# Mutating a minibinder against a bdelloid phosphatidylinositol transfer protein domain

The surface covered by this binder was a broad hydrophobic patch, built from helices and strands and bordered by charged side chains. It belonged to a phosphatidylinositol transfer protein N-terminal domain-containing protein from Bdelloidea.

Target sequence: MKLKEYRIPMPLTLDEYRLGQQWTEIELLKESLQTYSTCITISDNISEEKRLEIIHEKLPLRLQSTINSSIQMKHKKYYIKDQKSKFFDFFSFKSKIDLILDEYSWDNWPYTLTIIENIENSIRIIIQSYYKNISLSQINLNSQLYFSLNDEQRKYLKDYEIINISERFEDKKDYRIDEDPTRNISLKKPNLLPLQFNTKWYENLSKNQSLMCAHKLIELIIIDEESFFTRATNKILWSSILKTQKMLYHRFHQKMICNIDKWIDKTMENIYEEEKSLENSIK

Starting binder sequence: GEEDLSAGEKLILAFQRAYDAMERYLRRRSGGSPADEAEVERKLQKFAAFLAFVLALFYIQFFPKD

Structure prediction before any mutation:
């Protein structure tokens, strides 16, 4: 079974986090369009019939009830190329595989569900997210309070991993000083930053400071398991997926909090209008 | 050197090495017949699809800058 939970404490209210999350997703999309030759198609007016088809085809039965057909689905298709990397060209040529992903997402706030699948329909990741204002004592609550788990999953999922945004990436090349919450300030929220470097900063908050937690549960499904060699490599594949997702959540939340002055005064309507404008420019 | 590579470039290089190692492993166990060659290619294609998925996941969610 391939199941992992990450928890990301943030010095924000739940409502603030929602704004920051949406703003950061838009910024990452802008950066993707400017810096790579990645083509992205986005569809968000999908018929109820098509939404139900995707739900029934791709979700385990136990998860189909966590979203309903009235919740609008967003479908993103990514065509990925890195024109600056000789290693990317060599891998693509040798493997004869195009890097194409489908992403299906449902926002049932404070719960979200995302499916990421390759074009060959052989690998599927399901990401459940739950967001909550917490006290310090609630950081360690059992995951079955937030997520739909079967009995086997409950026995398997004994622990979670905290991603601490006050820590730095191991590789110096991955480090971005303008996204380091221990070296940046906020003019609009002067007591928020800087965080103390490499500390459990969330244990030392004053009564006036907010704390929320993003809970991310990652499930890997391998759709076509034909051979023993496929099972023998699944452990290495899984650990690579986990490392990738951990790096994403770490950088995403560092980018969010370090840019708080750019989004804290926005409304959800402002964010939605920016998103639509960007998506329309993609066509 | 490797210290000059982005996380994404390191991942691609690691996956290239893994693909080559898997190819060598499969060919050592192959009898060399056309049927054995086809089976090696099928298994390599499936392995490459798994590597490509992780690489693609990295690129859509963690953009190497520069």
């Amino acid at each position: 079974m391939k199941l992992k939970e990450y928890r990301i404490p943030m010095p924000l209210t739940l409502d603030e986090y929602r704004l920051g999350q949406q703003w950061t997703e838009i910024e990452l999309l802008k950066e993707s369009l400017q810096t790579y030759s990645t083509c992205i198609t986005i569809s968000d007016n999908i018929s109820e019939e098509k939404r139900l088809e995707i739900i029934h085809e791709k979700l385990p039965l136990r998860l189909q009830s966590t979203i309903n057909s009235s919740i609008q689905m967003k479908h993103k298709k990514y065509y990925i190329k890195d024109q600056k990397s000789k290693f990317f060209d060599f891998f693509s040529f040798k493997s004869k595989i195009d890097l194409i992903l489908d992403e299906y997402s449902w926002d049932n706030w404070p719960y979200t569900l995302t499916i990421i699948e390759n074009i060959e329909n052989s690998i599927r990741i399901i990401i459940q997210s739950y967001y909550k204002n917490i006290s310090l004592s609630q950081i360690n609550l059992n995951s079955q309070l937030y997520f739909s788990l079967n009995d086997e999953q409950r026995k398997y999922l004994k622990d979670y991993e905290i991603i601490n945004i006050s820590e730095r990436f191991e590789d110096k090349k991955d480090y971005r000083i303008d996204e380091d919450p221990t070296r940046n300030i906020s003019l609009k929220k002067p007591n928020l930053l800087p965080l103390q470097f490499n500390t459990k900063w969330y244990e030392n908050l004053s009564k006036n400071q907010s704390l929320m937690c993003a809970h991310k549960l990652i499930e890997l499904i391998i759709i076509d398991e034909e051979s023993f060699f496929t099972r023998a490599t699944n452990k290495i594949l899984w650990s690579s997926i986990l490392k990738t997702q951990k790096m994403l959540y770490h950088r995403f939340h560092q980018k969010m909090i370090c840019n708080i002055d750019k989004w804290i005064d926005k409304t959800m309507e402002n964010i939605y209008e920016e998103e639509k404008s960007l998506e329309n420019s993609i066509k | 050197g490797e210290e000059d590579l982005s996380a994404g470039e390191k991942l691609i290089l690691a996956f290239q090495r893994a693909y080559d190692a898997m190819e060598r492993y499969l060919r050592r166990r192959s009898g060399g017949s056309p049927a054995d060659e086809a089976e090696v290619e099928r298994k390599l294609q499936k392995f490459a699809a798994f590597l490509a998925f992780v690489l693609a996941l990295f690129y859509i969610q963690f953009f190497p800058k520069d």

Nothing was measured in a laboratory: all structures were predicted, and each outcome was judged from the computed interface.

The binder had two helices, with helix 2 supplying most of the interface. It was 66 residues long, so higher numbers belong to the target, and lower ones to the binder unless stated otherwise. Each variant was compared with the parent sequence, meaning the best design up to that point, and only improvements were carried forward.

## Phe47Arg + Ala52Val + Val54Leu + Ala56Val

On helix 2, Phe47 touched Phe229 and Thr233, Val54 met Ser240 and Ile241, and both alanines lay against Leu99. In a word, the prediction was worse, and by a wide margin. No reliable pose emerged, leaving no contacts to interpret. Placing a charge beside Phe229 may have hurt, but so may enlarging three small side chains.

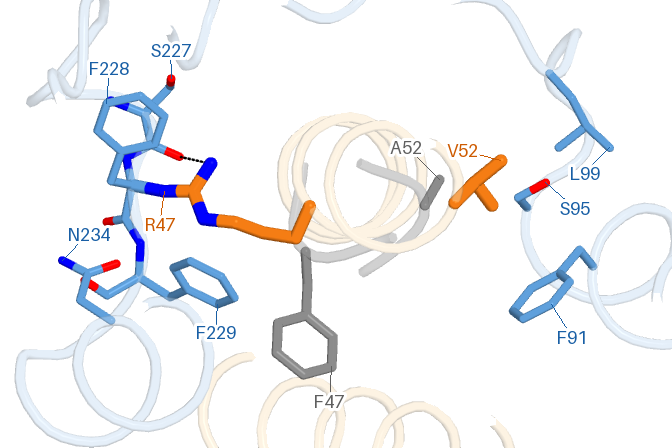
Phe47Arg and Ala52Val are shown with old side chains gray, new ones orange and target residues, including Leu99 and Phe229, blue. Dashes in these pictures mark polar contacts in a single prediction; the text counts only contacts that most of the models share.

## Glu9Asp

Glu9, on helix 1, rested against Phe87. Binding of this variant was expected to be on par with the parent sequence's. Aspartate kept that contact and hydrogen-bonded to Ser85, suggesting that a shorter acid served equally well.

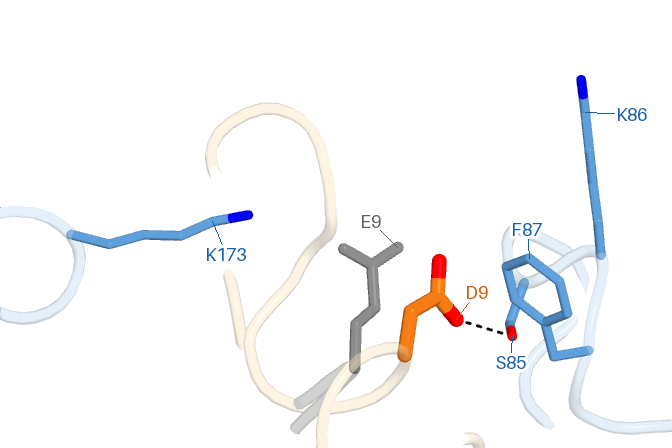
Glu9Asp is shown with target Ser85, Phe87 and Lys173.

## Ser6Gln + Phe47Met

Ser6, in the opening loop, grazed Lys173, while Phe47 lay against Phe229 and Thr233. With these mutations, predicted affinity stayed about where it was. Gln6 hydrogen-bonded to Asp174, whereas Met47 only brushed Thr233, so a gain may have offset a loss.

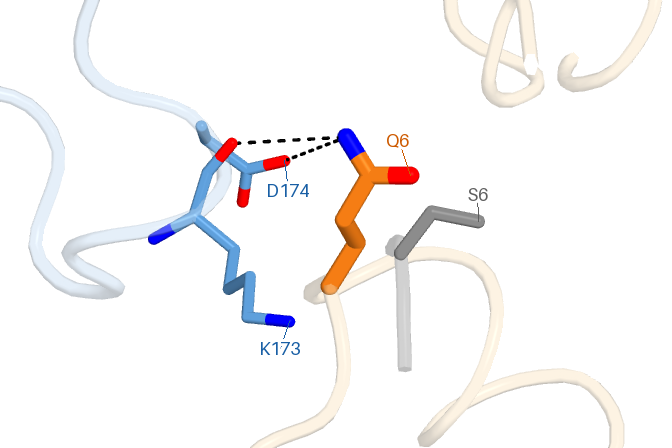
Ser6Gln is shown with target Lys173 and Asp174.

## Phe15His

Phe15, on helix 1, made only glancing contact with Phe91 and Ser240. This variant's modelled interface bound better, and His15 entered the parent sequence. Histidine itself hardly reached Ser240, so its own contacts did not explain the gain, although elsewhere Ala7 met Met247 and Leu57 met Thr244.

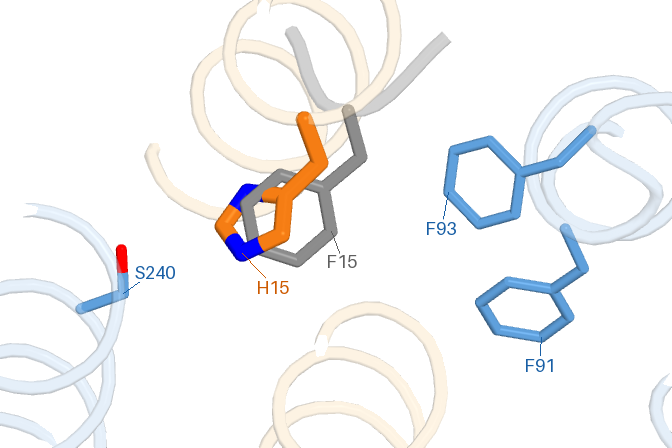
Phe15His is shown with target Phe91, Phe93 and Ser240.

## Phe50Gln

Phe50, on helix 2, sat among Ser122, Ile123, Ile222, Phe229 and Leu237. The computed verdict, in a word, was better, and the mutation was kept. Glutamine still touched Ile123 and Leu237 and added a hydrogen bond to the Asn121 backbone. Its amide probably satisfied a polar group at the edge of the hydrophobic patch, which a phenyl ring could not do.

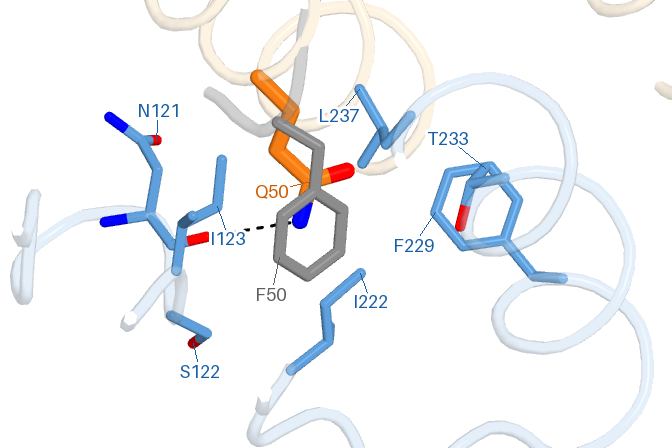
Phe50Gln is shown with target Asn121, Ile123 and Leu237.

## Leu57Val + Phe63Pro

Leu57, on helix 2, touched Ile116 and Thr244, while Phe63, in the tail, lay against the target's Leu28, Glu31 and Ser32. Binding was expected to be stronger than the parent sequence's, and both mutations were carried forward. Val57 retained Ile116. Pro63 met the target's Thr35 and Tyr36 and preserved a backbone hydrogen bond to Arg176. Proline may have steadied the tail, but neither mutation was tested alone.

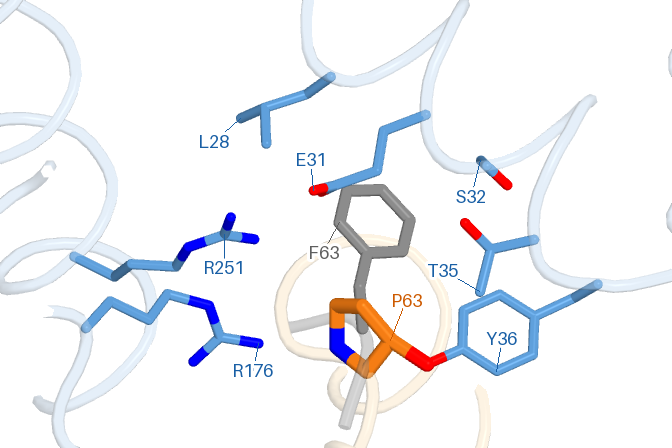
Phe63Pro is shown with target Thr35, Tyr36 and Arg176.

## Ala14His + His15Phe + Phe47Leu + Ala52Trp

Ala14, on helix 1, had no consistent partner, while His15 touched Phe91 and hydrogen-bonded to Ser240. Phe47 met Thr233, and Ala52 met Phe91 and Leu99. Predicted affinity rose, and all four mutations entered the parent sequence, returning position 15 to phenylalanine.

Trp52 spread across Ile80, Phe88, Phe91, Ser92 and Leu99. Leu47 touched Phe229 and Thr233, Phe15 lay against Phe91, Ile236 and Ser240, and His14 only skimmed the target. Filling an aromatic-lined hollow with tryptophan was a plausible contributor, though its share could not be separated.

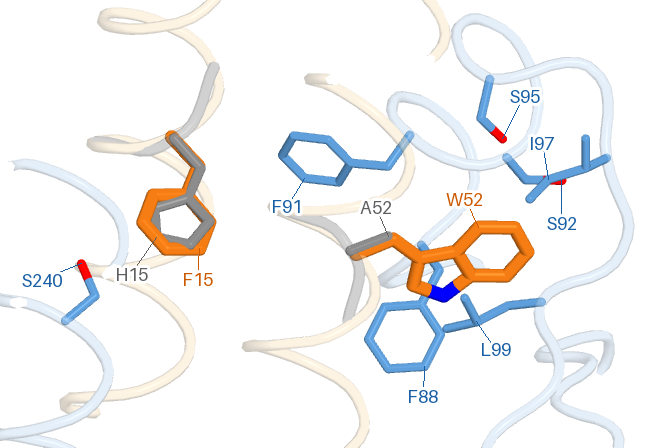
Ala52Trp and His15Phe are shown with target Phe88, Phe91, Leu99 and Ser240.

## Gln45Asn + Trp52Met + Val54Ile + Ala56Tyr

Along helix 2, Gln45 touched Ser95 and Lys96, Trp52 occupied its hollow, Val54 met Ser240 and Ile241, and Ala56 met Ile80. One word summed up the prediction: worse. Asn45 scarcely reached the target, although the other new side chains all found hydrophobic partners. Losing tryptophan's rigid ring or crowding the small positions may have outweighed that packing.

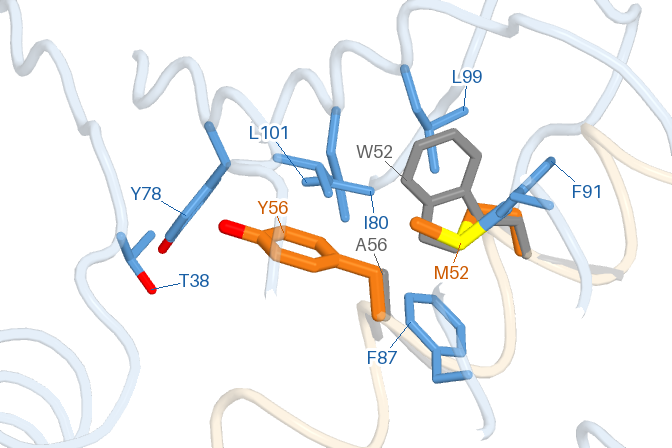
Trp52Met and Ala56Tyr are shown with target Tyr78, Ile80, Phe91 and Leu101.

## Leu47Ile + Val54Arg + Val57Ala + Tyr59Ala

Leu47 touched Phe229 and Thr233, Val54 met Ser240 and Ile241, Val57 met Ile116, and Tyr59 lay against the target's Tyr36, Phe87 and Phe88. Binding was expected to be far weaker than the parent sequence's. Ile47 and Ala57 made only faint contact, and Ala59 lost Phe87. Arg54 hydrogen-bonded to Thr244 and Gln245 but lay beside Leu237 and Ile241. Thinner packing and a charge in greasy surroundings were both plausible costs.

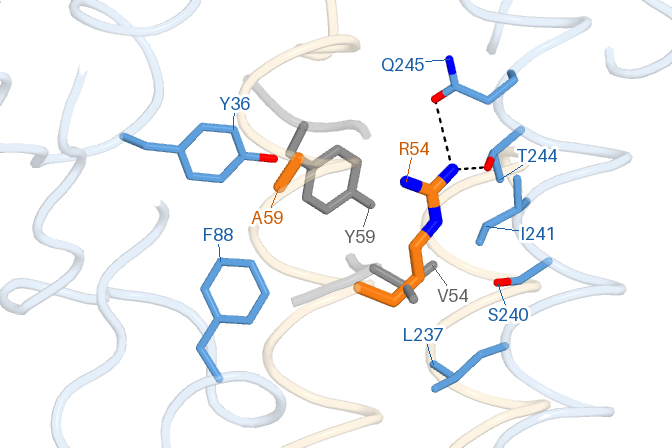
Val54Arg and Tyr59Ala are shown with target Tyr36, Ile241, Thr244 and Gln245.

## Glu9Trp

In this parent sequence, Glu9 formed a salt bridge with Lys173. With tryptophan there, computed affinity fell sharply. The ring settled against Lys86 and Phe87, which apparently could not make up for the lost charge pair. That reading fitted the earlier tolerance of aspartate.

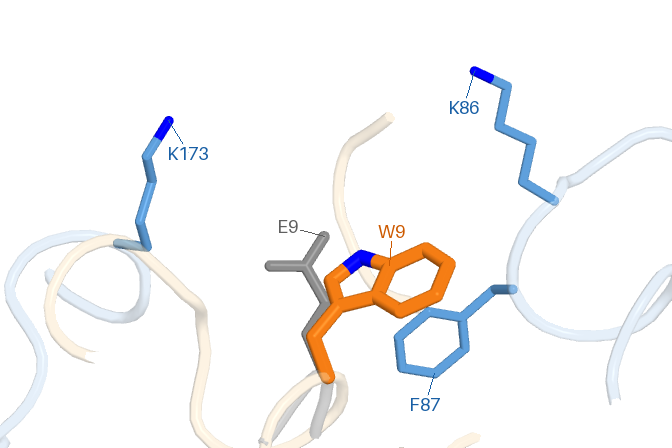
Glu9Trp is shown with target Lys86, Phe87 and Lys173.

## Met22Phe + Gln50Ile + Trp52Ala + Pro63His

Met22, on helix 1, touched Phe229, Ala232 and Thr233. Gln50 bonded to the Asn121 backbone, Trp52 filled its hollow, and Pro63 now met the target's Glu31. The modelled interface bound worse. Phe22 retained Phe229, and His63 hydrogen-bonded to the target's Leu28 and Ser32. However, Ile50 lacked the Asn121 bond and Ala52 touched only Ile97, losses that probably outweighed the gains.

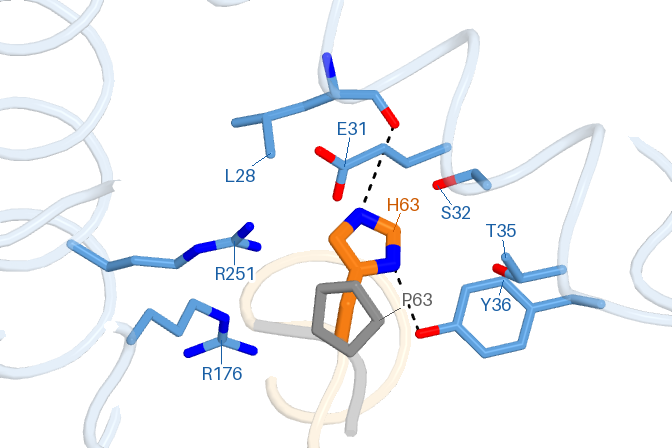
Pro63His is shown with target Leu28, Glu31, Ser32 and Arg176.

## Ala7Arg + Ala48Leu + Gln50Arg + Phe58Ile

Ala7, on helix 1, contacted Asp174 and Met247. On helix 2, Ala48 touched Lys94 and Ser95, Gln50 bonded to Asn121, and Phe58 covered Thr244, Met247 and Leu248. Put briefly, the prediction was much worse. Arg7 paired with Glu170 and Asp171, Arg50 traded Asn121 for Asp224, and Leu48 reached Phe91, while Ile58 kept only Thr244. Salt bridges compete with water, so they may not have repaid the lost packing and hydrogen bond.

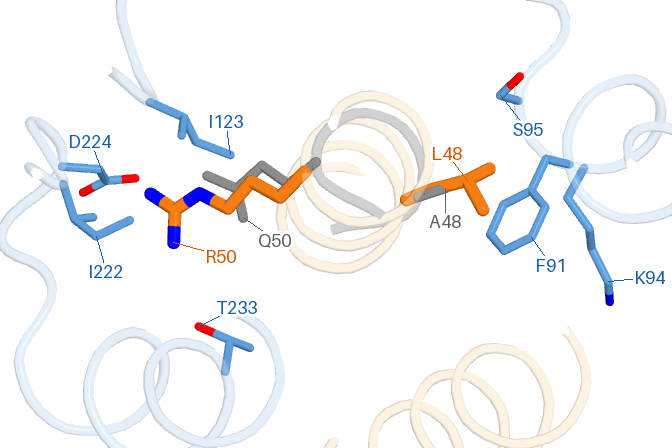
Gln50Arg and Ala48Leu are shown with target Phe91, Lys94, Ile123 and Asp224.

## Asp20Gly + Met22Ile + Leu47Ile + Ala48Ser

Asp20, on helix 1, brushed Phe90. Met22 and Leu47 shared Phe229 and Thr233, and Ala48 met Lys94 and Ser95. Binding was expected to be weaker than the parent sequence's. Ser48 hydrogen-bonded to the Phe91 backbone, but Ile22 only grazed Thr233, and Gly20 and Ile47 had no lasting partners. Poorer packing, or glycine's tendency to loosen helices, could have been responsible.

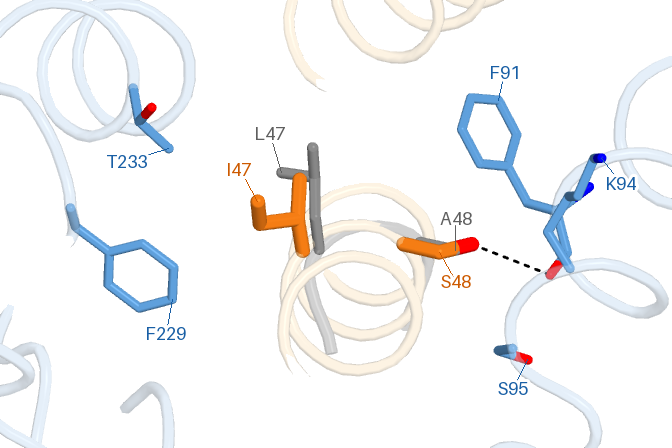
Ala48Ser and Leu47Ile are shown with target Phe91, Lys94, Phe229 and Thr233.

## Leu5Asn + Trp52His

Leu5, in the opening loop, skimmed Asp171 and Lys173, while Trp52 spanned the hollow around Ile80 and Phe91. Predicted affinity dropped steeply. Asn5 remained peripheral, whereas His52 lost Ile80. A smaller, more polar ring in a hydrophobic site was the likelier cause, although the mutations were not separated.

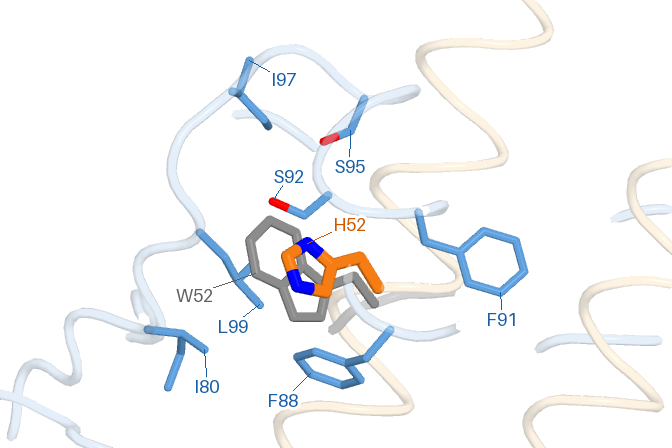
Trp52His is shown with target Ile80, Phe88, Phe91 and Leu99.

## Leu47Gln

Leu47 lay against Phe229 and Thr233. With glutamine, the interface was predicted to bind worse. Gln47 hydrogen-bonded to Thr233 but gave up Phe229, suggesting that nonpolar contact was worth more here than a polar bond.

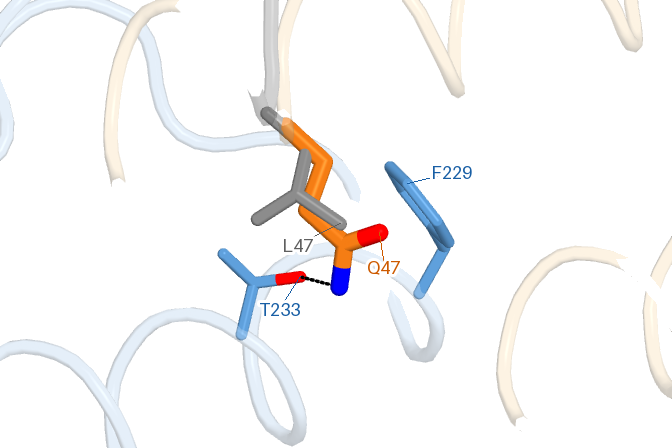
Leu47Gln is shown with target Phe229 and Thr233.

## Gln45Arg

Gln45 rested on Ser95 and Lys96. The word for this variant's computed binding was worse. Arginine kept both contacts but brought its positive charge close to that of Lys96, making repulsion the likely reason.

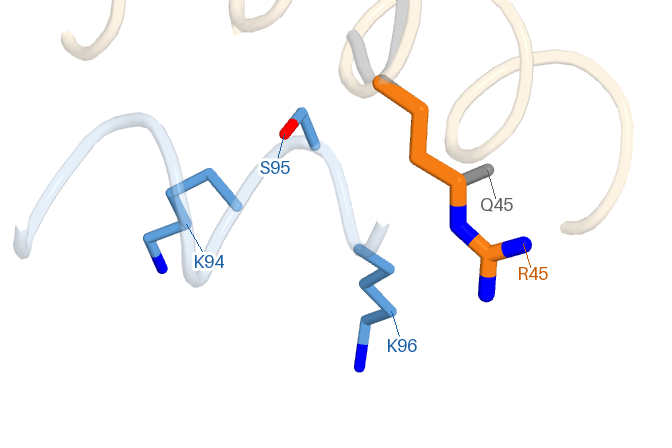
Gln45Arg is shown with target Lys94, Ser95 and Lys96.

## Glu9Arg + Phe62Tyr

Glu9 paired with Lys173, while Phe62, in the tail, nestled among Phe169, Asp174, Arg176, Met247, Leu248 and Arg251. Binding was expected to be much weaker than the parent sequence's. Arg9 merely brushed Phe87, and Tyr62 kept only Met247, Leu248 and Arg251. Losing the acid probably hurt, as with Glu9Trp, though tyrosine's hydroxyl may also have fitted poorly.

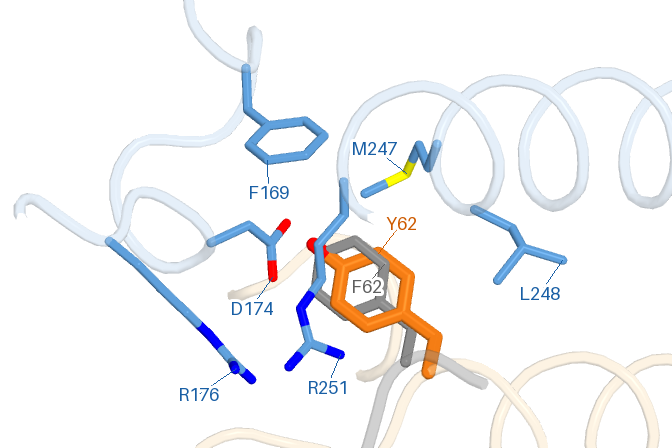
Phe62Tyr is shown with target Phe169, Met247, Leu248 and Arg251.

## The final design

The best design was the Ala14His + His15Phe + Phe47Leu + Ala52Trp variant, predicted to bind far better than the starting binder. Its net difference from the start was Ala14His + Phe47Leu + Phe50Gln + Ala52Trp + Leu57Val + Phe63Pro.

Final sequence: GEEDLSAGEKLILHFQRAYDAMERYLRRRSGGSPADEAEVERKLQKLAAQLWFVLAVFYIQFPPKD

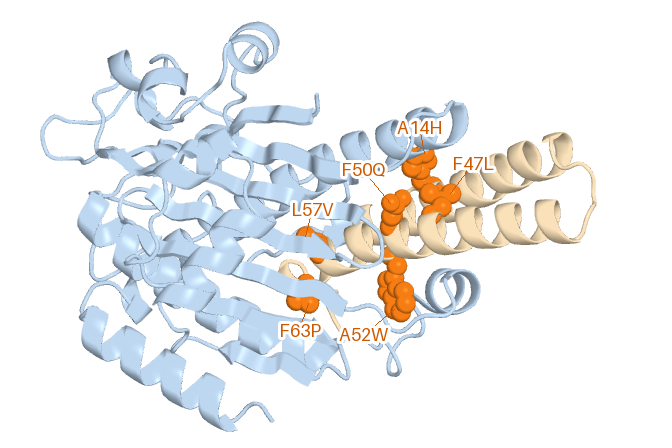
The final complex is shown with the target pale blue, the binder pale orange and side chains that differ from the start as orange spheres.

## What this target wants from a binder

The predictions favored a hydrophobic face on helix 2, with tryptophan at 52 against Ile80 and Phe91, leucine at 47 beside Phe229, and compact side chains at 54, 56 and 57. Phe53, Phe58, Tyr59 and the tail's Phe62 added aromatic packing, supported by Phe15 and Met22 on helix 1. Much of this picture rested on contacts and grouped mutations, so individual contributions remained uncertain.

Single mutations gave clearer guidance. They favored an acid at 9 near Lys173, glutamine over arginine at 45, and glutamine at 50 within reach of the Asn121 backbone. The predictions argued against removing that acid, placing positive charge beside Lys96 or making position 47 polar and, more tentatively, against shrinking Trp52 or putting arginine at 50 or 54.